# Minibinder edits against a bacterial alpha/beta hydrolase

Target sequence: MAQIFIHGLDSSNQGTKARFFKENYPDMIIPNFGGPLQERLEKLEKVLSGRSTINLIGSSFGGLMATIFAMDHPDRVKNLILLAPALPMLEALPEKREKIIPNPTWLYHGTEDTLLPLDTVIPVAQRIFPSLHLHVVEDDHMLHNTFRDIPWDELLTGS

Starting binder, 84 residues: MEEVLKKLKEALEKENFEGAMKLVVDRARKSDDPEDLKEFFENVRKVLEEMPSEQIKGIEDFYLLMKPIFIHAIRKRERRERRR

Predicted starting complex, target first:
């Protein structure tokens, strides 16, 4: 079993969420990503090479990356946990936008998210995730009030 | 509009893509007019086409993310006007 956290576009593996996971889940894989989407996806493939039963946690752009990985490798993914994911971009990726991801998926998104408006994310999520646990919460894009209250032990250890 | 597009260009030059997203989405949210949103999206497109994409990687990803957000926003306002 492997656990991975995938940070957002302008963030890094030194960000607040990444540090939380380093401190509380020392075996979690927390790579640093940069550059355009294709390069990030190539690195993600390399980092996860040979692994199965993977729990993916993705934030913002990292949520899009996690979703694409699960589309391409559903048999290797256990749980998908998405934090304010950049799912609208799937509408602009014609080979990806119609795929269904059967994996159990938890999605947390803030009603006050000014970067990724809720109504651009949720319809995409409801279309592609038949096993969706949707948590629409009163919070901003960073999920400042919600992030630490997510039951991480349950989501990551429920194997 | 001109001030937002100037700030957008400055943010993209610094590779501050989340800041660029915020500028675009905030401006789009303040408009109730689908024709204004179409004009704003076209001007955003023009700014992105003028950017040195070989030097500023990520311009294409920014466009691909913004495009469906704009299309959704325009369709939402058009539905409100027609109530359909």
């Amino acid at each position: 079993m492997a656990q991975i956290f995938i940070h957002g576009l302008d963030s890094s593996n030194q960000g607040t969420k990444a540090r939380f996971f380093k401190e509380n889940y020392p075996d979690m894989i927390i790579p640093n990503f940069g550059g355009p989407l294709q390069e990030r996806l190539e690195k993600l493939e390399k980092v996860l090479s040979g692994r199965s039963t993977i729990n993916l946690i993705g934030s913002s752009f990292g949520g899009l990356m996690a979703t694409i990985f699960a589309m391409d490798h559903p048999d290797r993914v256990k749980n998908l946990i998405l934090l304010a994911p950049a799912l609208p971009m799937l509408e602009a990726l014609p080979e990806k936008r119609e795929k269904i991801i059967p994996n159990p998926t938890w999605l947390y998104h803030g009603t006050e998210d000014t970067l990724l408006p809720l109504d651009t994310v949720i319809p995409v999520a409801q279309r592609i995730f038949p096993s969706l646990h949707l948590h629409v919460v009163e919070d901003d894009h960073m999920l400042h009030n919600t992030f630490r209250d997510i039951p991480w032990d349950e989501l990551l250890t429920g194997s | 509009m001109e001030e937002v597009l100037k700030k957008l260009k400055e943010a993209l030059e610094k590779e501050n893509f989340e800041g660029a997203m915020k500028l675009v989405v905030d401006r789009a949210r303040k408009s109730d007019d689908p024709e204004d949103l179409k004009e704003f999206f076209e001007n955003v497109r023009k700014v992105l086409e003028e950017m040195p994409s070989e030097q500023i990687k990520g311009i294409e990803d920014f466009y691909l993310l913004m495009k469906p957000i704009f299309i959704h926003a325009i369709r939402k306002r058009e539905r409100r006007e027609r109530r359909r």

The site on the hydrolase mixes loops and short helical stretches. Binder helix 2 lies against target Leu9, Asp10 and Leu115 to Pro117. Binder helix 4 runs from target Pro36, Leu37 and Phe61, across Pro88 and Met89, to Asp119 and Thr120.

All structures and outcomes here are model predictions, unverified by experiment. Each mutant is made from, and compared with, the best design so far, called the reference.

## Asp26→Leu + Ile69→Phe

With these edits in place, predicted binding is far weaker than for the starting design. In the reference, binder Ile69 rests on target Pro88, and Asp26 only grazes target Thr114. The mutant has no reliable pose, so crowding by the phenyl ring is only a possibility.

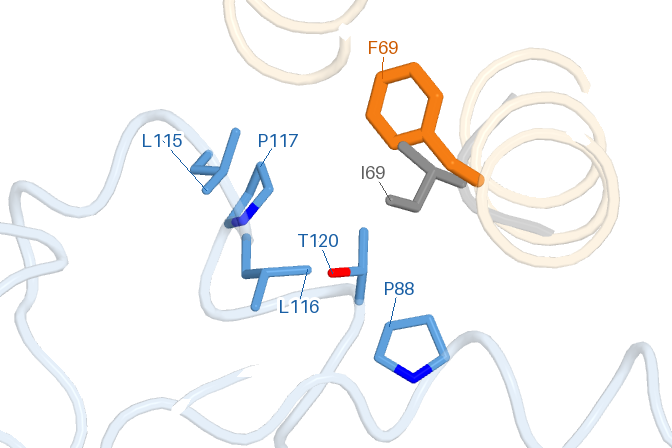
Ile69→Phe near target Pro88 and Pro117, with the old side chain gray, the new one orange and target residues blue. Only one of the repeated predictions is pictured each time, with dashes for its possible hydrogen bonds; a bond that most other predictions lack is treated as absent in the text.

## Asp26→Lys + Leu65→Met

The computed outcome is a large loss of binding. Binder Lys26 finds no stable partner. Met65 keeps target Met89 but trades Leu116 for Phe61, and binder Met21 also loses Leu116. Branched leucine may fill this hydrophobic patch better than flexible methionine.

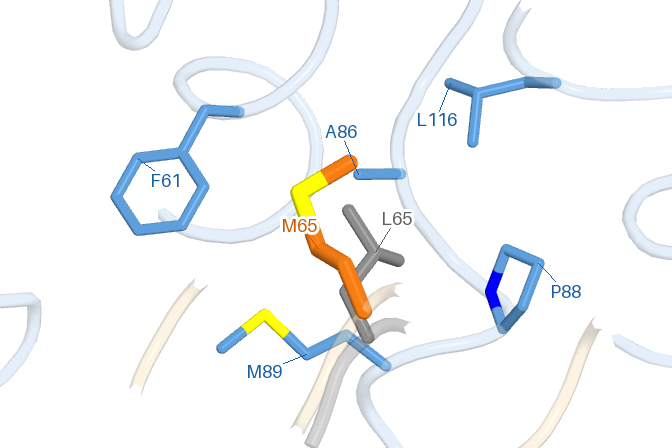
Leu65→Met with target Phe61, Met89 and Leu116.

## Leu64→His + Leu65→Phe

Relative to the reference, this pair greatly weakens the predicted association. The binder's leucines cover target Met89, Ala92 and Leu116. Rigid rings, one of them polar, may fit that surface poorly, but the model cannot place the mutant with confidence.

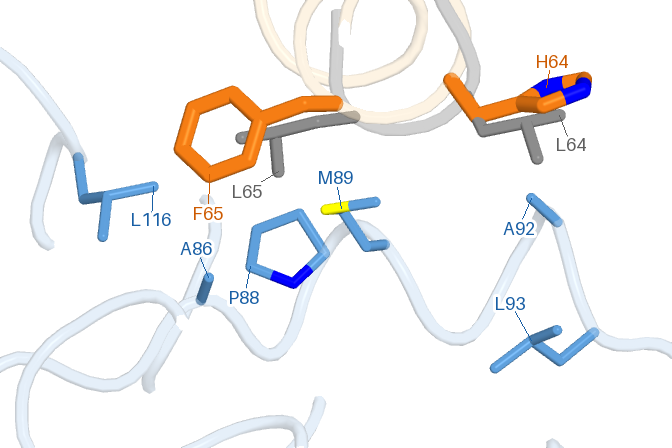
Leu64→His + Leu65→Phe with target Met89, Ala92 and Leu116.

## Lys22→Tyr + Asp61→Tyr

Carrying these tyrosines, the binder is expected to bind much more weakly. Its Lys22 is peripheral, whereas Asp61 nestles among target Pro36, Leu37, Phe61 and Met89 and hydrogen-bonds to the Leu37 backbone. Tyrosine may be too bulky there, though no dependable pose emerges to show it.

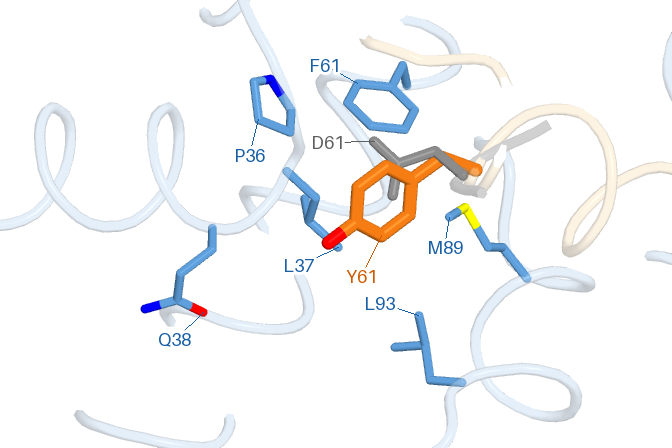
Asp61→Tyr with target Pro36, Leu37, Phe61 and Met89.

## Val25→Tyr + His72→Tyr

When this mutant is modelled, the complex is strongly destabilized. Binder Tyr25 keeps target Pro117 and adds Thr114. Tyr72, like the histidine, hydrogen-bonds to target Asp119 and lies against Thr120. These contacts do not explain the loss.

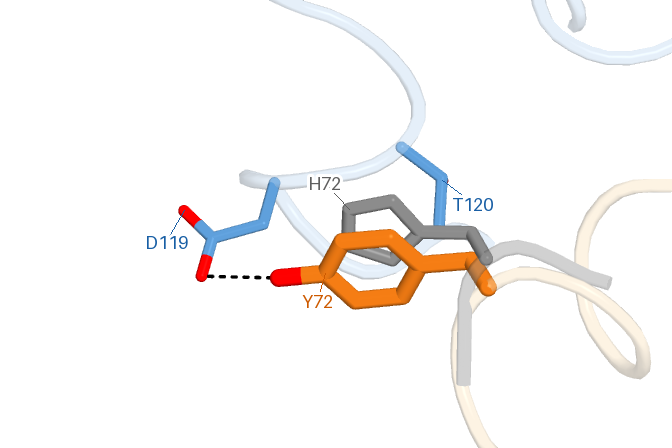
His72→Tyr with target Asp119 and Thr120.

## Pro68→Ile + His72→Lys

With this pair in place, predicted binding drops sharply. In the reference, binder Pro68 sits against target Pro88 and Glu91. Lys72 could in principle pair with target Asp119, but the pose is too uncertain to judge either edit.

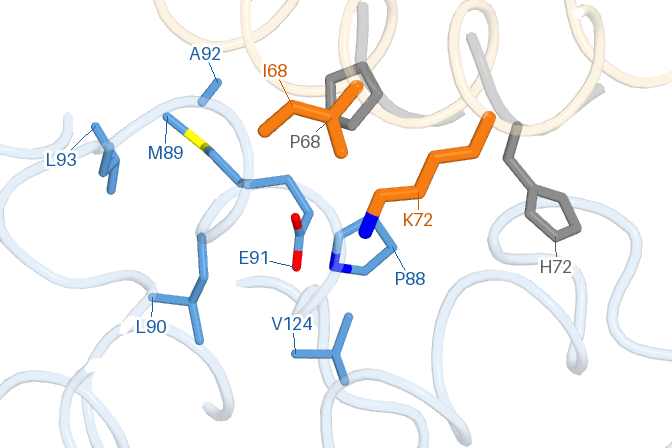
Pro68→Ile + His72→Lys, overlaid on the reference pose, near target Pro88 and Glu91.

## Glu15→Asp + Leu64→Asn

The computed outcome is a loss of binding. Binder position 15 skims target Asp10 before and after. Asn64 still touches target Met89 and Ala92, but a polar amide probably suits these nonpolar partners less than leucine does.

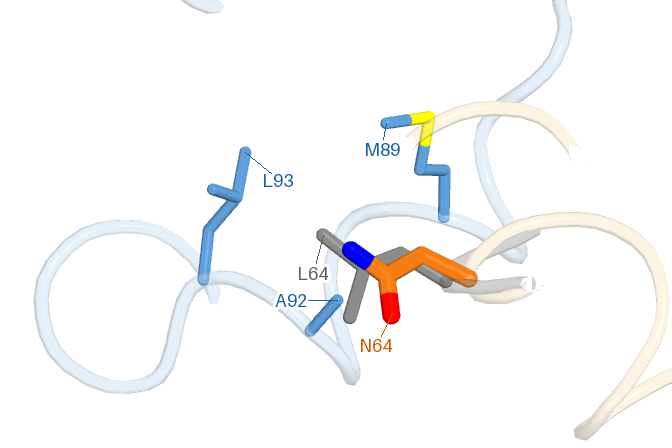
Leu64→Asn with target Met89 and Ala92.

## Glu15→Leu + Pro68→Ala

Relative to the reference, these edits weaken the predicted association considerably. Binder Leu15 stays marginal. Ala68 keeps target Pro88 but loses Glu91, and binder Ile69 slips off Pro88. Proline may shape helix 4 in a way that seats its neighbour.

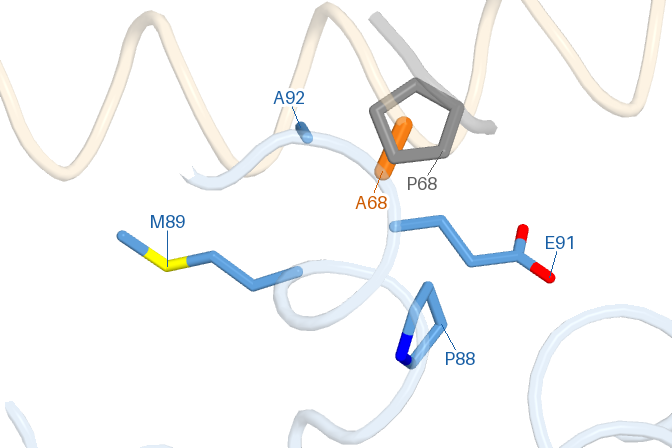
Pro68→Ala with target Pro88 and Glu91.

## Glu18→Arg + Leu65→Phe

Carrying this pair, the binder forms a far weaker modelled interaction. Its Glu18 touches target Leu115 and lies near the like-charged Asp10, so arginine looks attractive on paper. No trustworthy pose results, however. Phe65, shared with an earlier poor mutant, may mask any benefit.

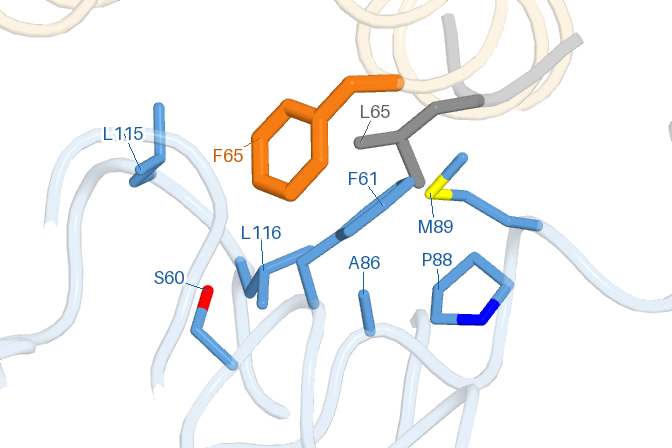
Leu65→Phe with target Phe61, Met89 and Leu116.

## Lys22→Gln + Gly58→Asn

When these edits are modelled, the complex is stabilized. Binder Gln22 hydrogen-bonds to target Thr114 and rests on Leu115, both of which lysine only brushes. Where glycine has no lasting contact, Asn58 meets target Leu9 and hydrogen-bonds to the Gly35 backbone.

Both amides seem to suit polar groups on the target's loops, though their contributions cannot be separated. Binder Pro68 loses target Glu91, so that contact appears dispensable. This mutant becomes the reference.

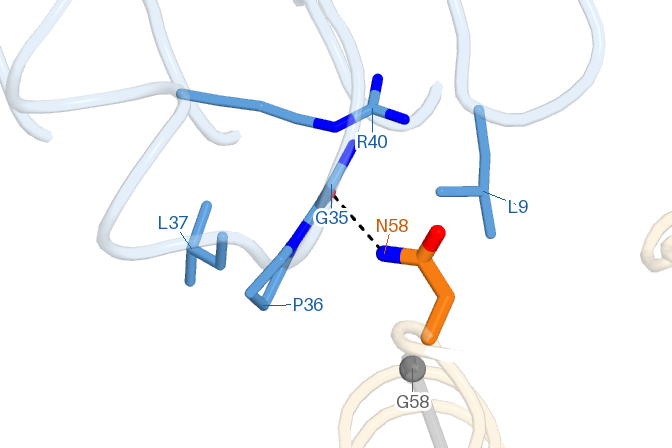
Gly58→Asn with target Leu9 and Gly35.

## Glu18→Leu + Asp61→Pro

With these edits in place, predicted binding is much weaker than for the new reference. Binder Leu18 removes the like-charge pairing with target Asp10 and keeps the backbone hydrogen bond, but loses Leu115. Pro61 shifts toward target Leu9 and Gly35, giving up Met89 and the bond to Leu37.

Binder Glu60 takes over that bond and Asn58 reaches target Arg40, while binder Lys57 leaves Pro36. The rearrangement apparently fails to compensate.

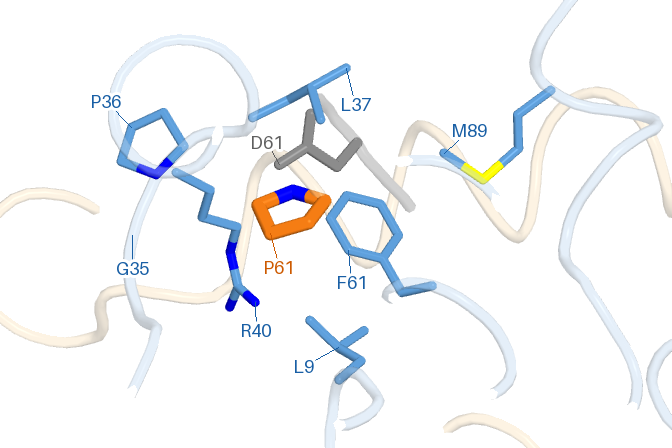
Asp61→Pro with target Leu9, Gly35, Leu37 and Phe61.

## Phe17→Tyr + Asn58→Tyr

The computed outcome is a steep loss of binding. Binder Tyr17 keeps its backbone bond to target Asp10 but no longer packs against it. Tyr58 lies on target Gly35 and Pro36, without asparagine's hydrogen bond or Leu9 contact, and binder Asp61 loses target Phe61. The larger side chains may unseat this end of the interface.

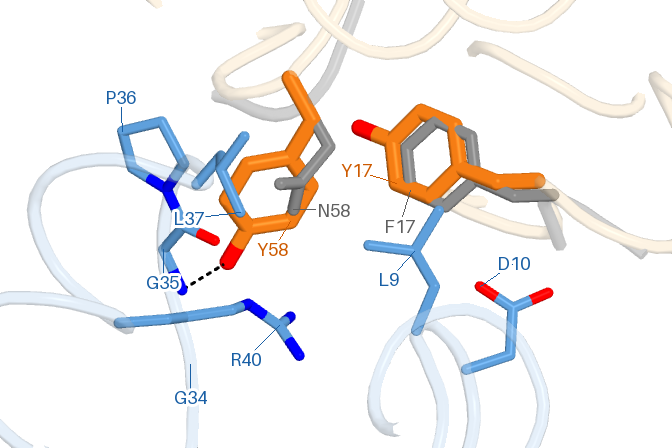
Phe17→Tyr + Asn58→Tyr with target Leu9, Asp10, Gly35 and Pro36.

## Leu64→Phe + Leu65→Ile

Relative to the reference, this pair severely weakens the predicted association. Both binder leucines bear on target Met89. Their replacements are also hydrophobic, which hints that shape matters here, although the mutant's placement is unreliable.

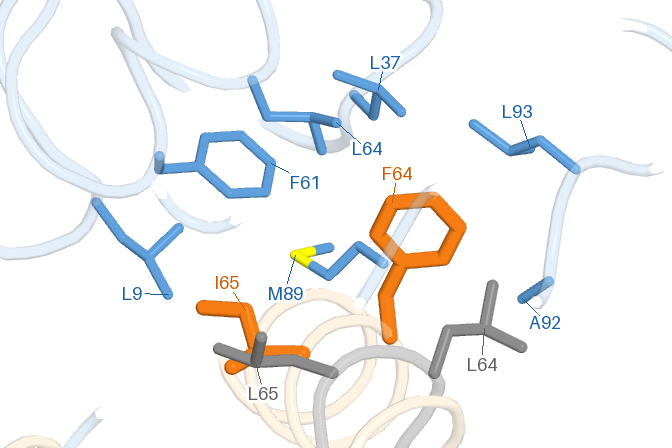
Leu64→Phe + Leu65→Ile with target Met89 and Ala92.

## Asn58→Ser + Lys76→Arg

Carrying these edits, the binder is expected to bind more weakly. Its Arg76 preserves the salt bridge to target Asp119. Ser58 loses target Leu9 and the Gly35 hydrogen bond, perhaps because it is too short. Binder Glu18 and Asp61 also lose target Leu115 and Phe61 respectively, while binder Pro68 regains target Glu91.

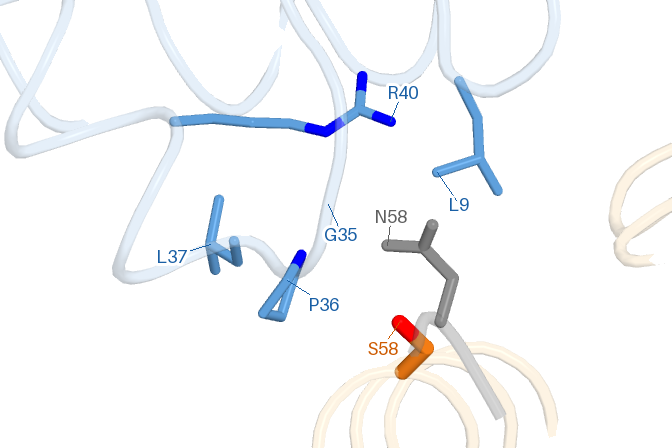
Asn58→Ser with target Leu9, Gly35 and Pro36.

## Gln22→Leu + Phe41→Leu

When this mutant is modelled, the complex is stabilized. Binder Leu22 replaces the hydrogen bond with packing against target Thr114 and Leu115. Binder Val25 gains target Pro117 and Leu65 gains target Pro88 and Leu116, although binder Met21 loses target Leu115.

Position 41, in binder helix 3, has no persistent target contact with either side chain, so any effect is presumably indirect, through the binder's own packing. Both edits enter the reference.

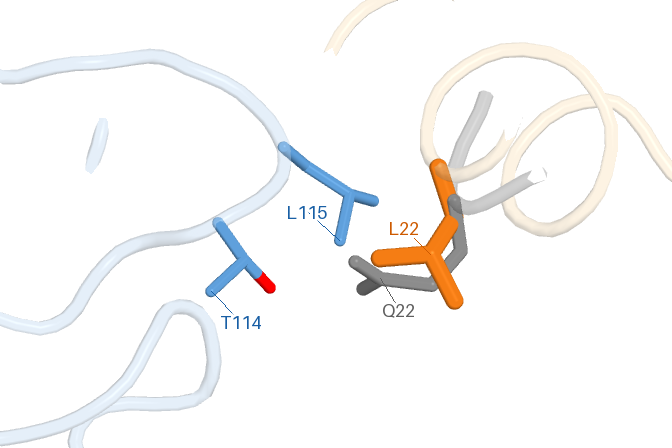
Gln22→Leu with target Thr114 and Leu115.

## Asn16→Lys + Leu22→Gln

With these edits in place, predicted binding is about the same, and the reference stands. Binder position 16 only grazes target Asp10 either way. Gln22 hydrogen-bonds to target Thr114, including its backbone, and touches Leu115. Binder Met21 recovers Leu115, while Phe17 loses its packing on Asp10.

Position 22 thus seems to accept either residue. That hints at a role for Leu41 in the preceding gain, but Lys16 prevents a clean comparison.

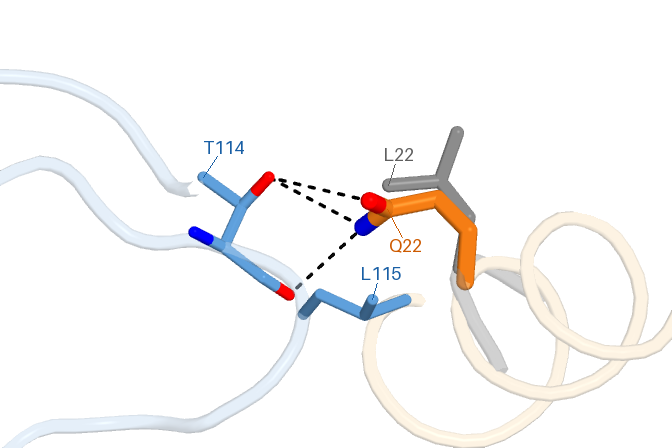
Leu22→Gln with target Thr114 and Leu115.

## Phe17→Leu + Asp61→Glu

The computed outcome is a large loss of binding. In the reference, binder Phe17 covers target Leu9 and Asp10, and Asp61 bonds to the target's Leu37 backbone. Glutamate keeps the charge but may overreach. Without a credible pose, neither edit can be singled out.

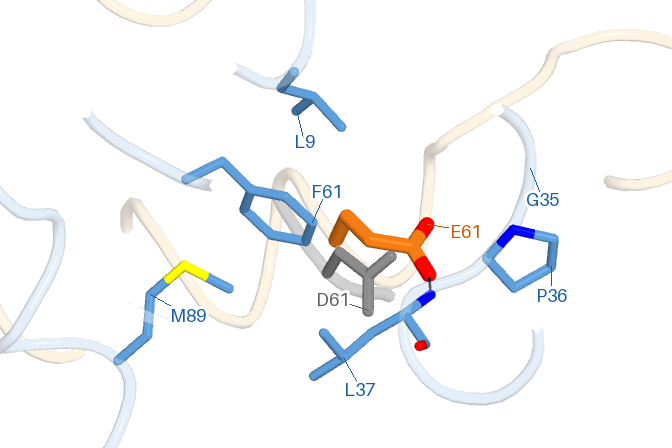
Asp61→Glu with target Pro36, Leu37 and Phe61.

## Leu22→Ala + Asp61→Ser

Relative to the reference, this pair weakens the predicted association. Binder Ala22 scarcely reaches target Thr114 and Leu115, though binder Met21 and Val25 now touch Leu115. Ser61 retains only target Phe61. Binder Lys57 and Asn58 lose their hold on target Pro36 and Gly35, and binder Pro68 leaves target Glu91. Both replacements are probably too small to fill their sites.

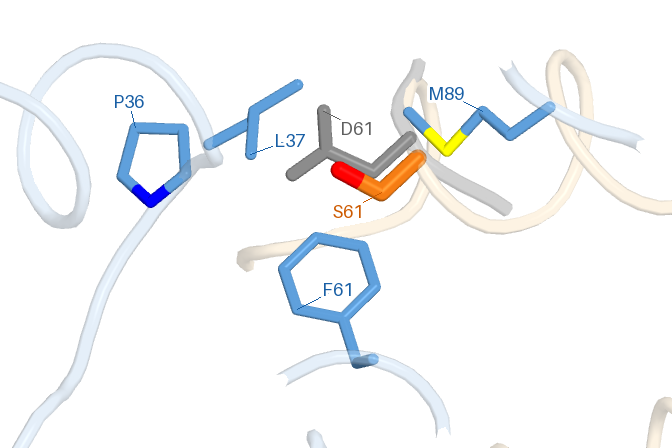
Leu22→Ala + Asp61→Ser, shown at position 61 with target Pro36, Leu37 and Phe61.

## Final design

The best design differs from the start by Lys22→Leu + Phe41→Leu + Gly58→Asn. Its predicted binding is far stronger, and its interface is modelled with confidence.

Final sequence: MEEVLKKLKEALEKENFEGAMLLVVDRARKSDDPEDLKEFLENVRKVLEEMPSEQIKNIEDFYLLMKPIFIHAIRKRERRERRR

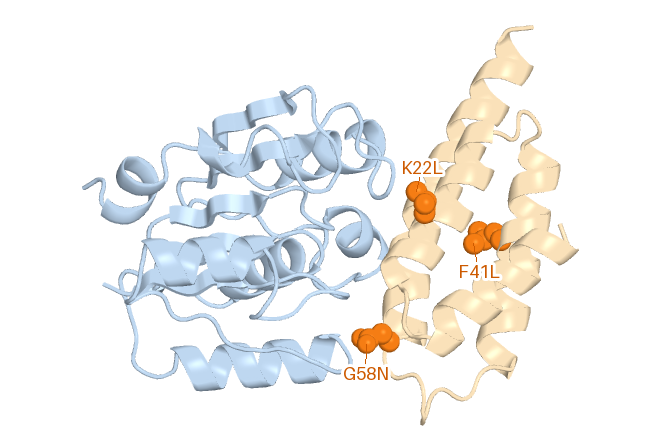
The final complex, with the target pale blue, the binder pale orange and the changed side chains as orange spheres.

## What the target wants

Because the edits came in pairs, single-position preferences are inferences. The predictions favor a closely fitted hydrophobic centre: binder Leu64 and Leu65 over target Met89, with Pro68 and Ile69 against target Pro88. Beside it, they favor mid-sized polar residues that bond to exposed target backbone, Asn58 to Gly35 and Asp61 to Leu37.

On binder helix 2, they favor Phe17 and Glu18 at target Asp10, leucine or glutamine at 22 against target Thr114 and Leu115, and Val25 on target Pro117. Binder His72 and Lys76 supply a hydrogen bond and a salt bridge to target Asp119. Leu41 is worth keeping, although it lies outside the interface.

The predictions argue against new aromatic rings at the interface, polar or differently shaped residues at binder 64 and 65, and replacing binder Asn58, Asp61 or Pro68. Even conservative swaps appear in mutants that fare poorly.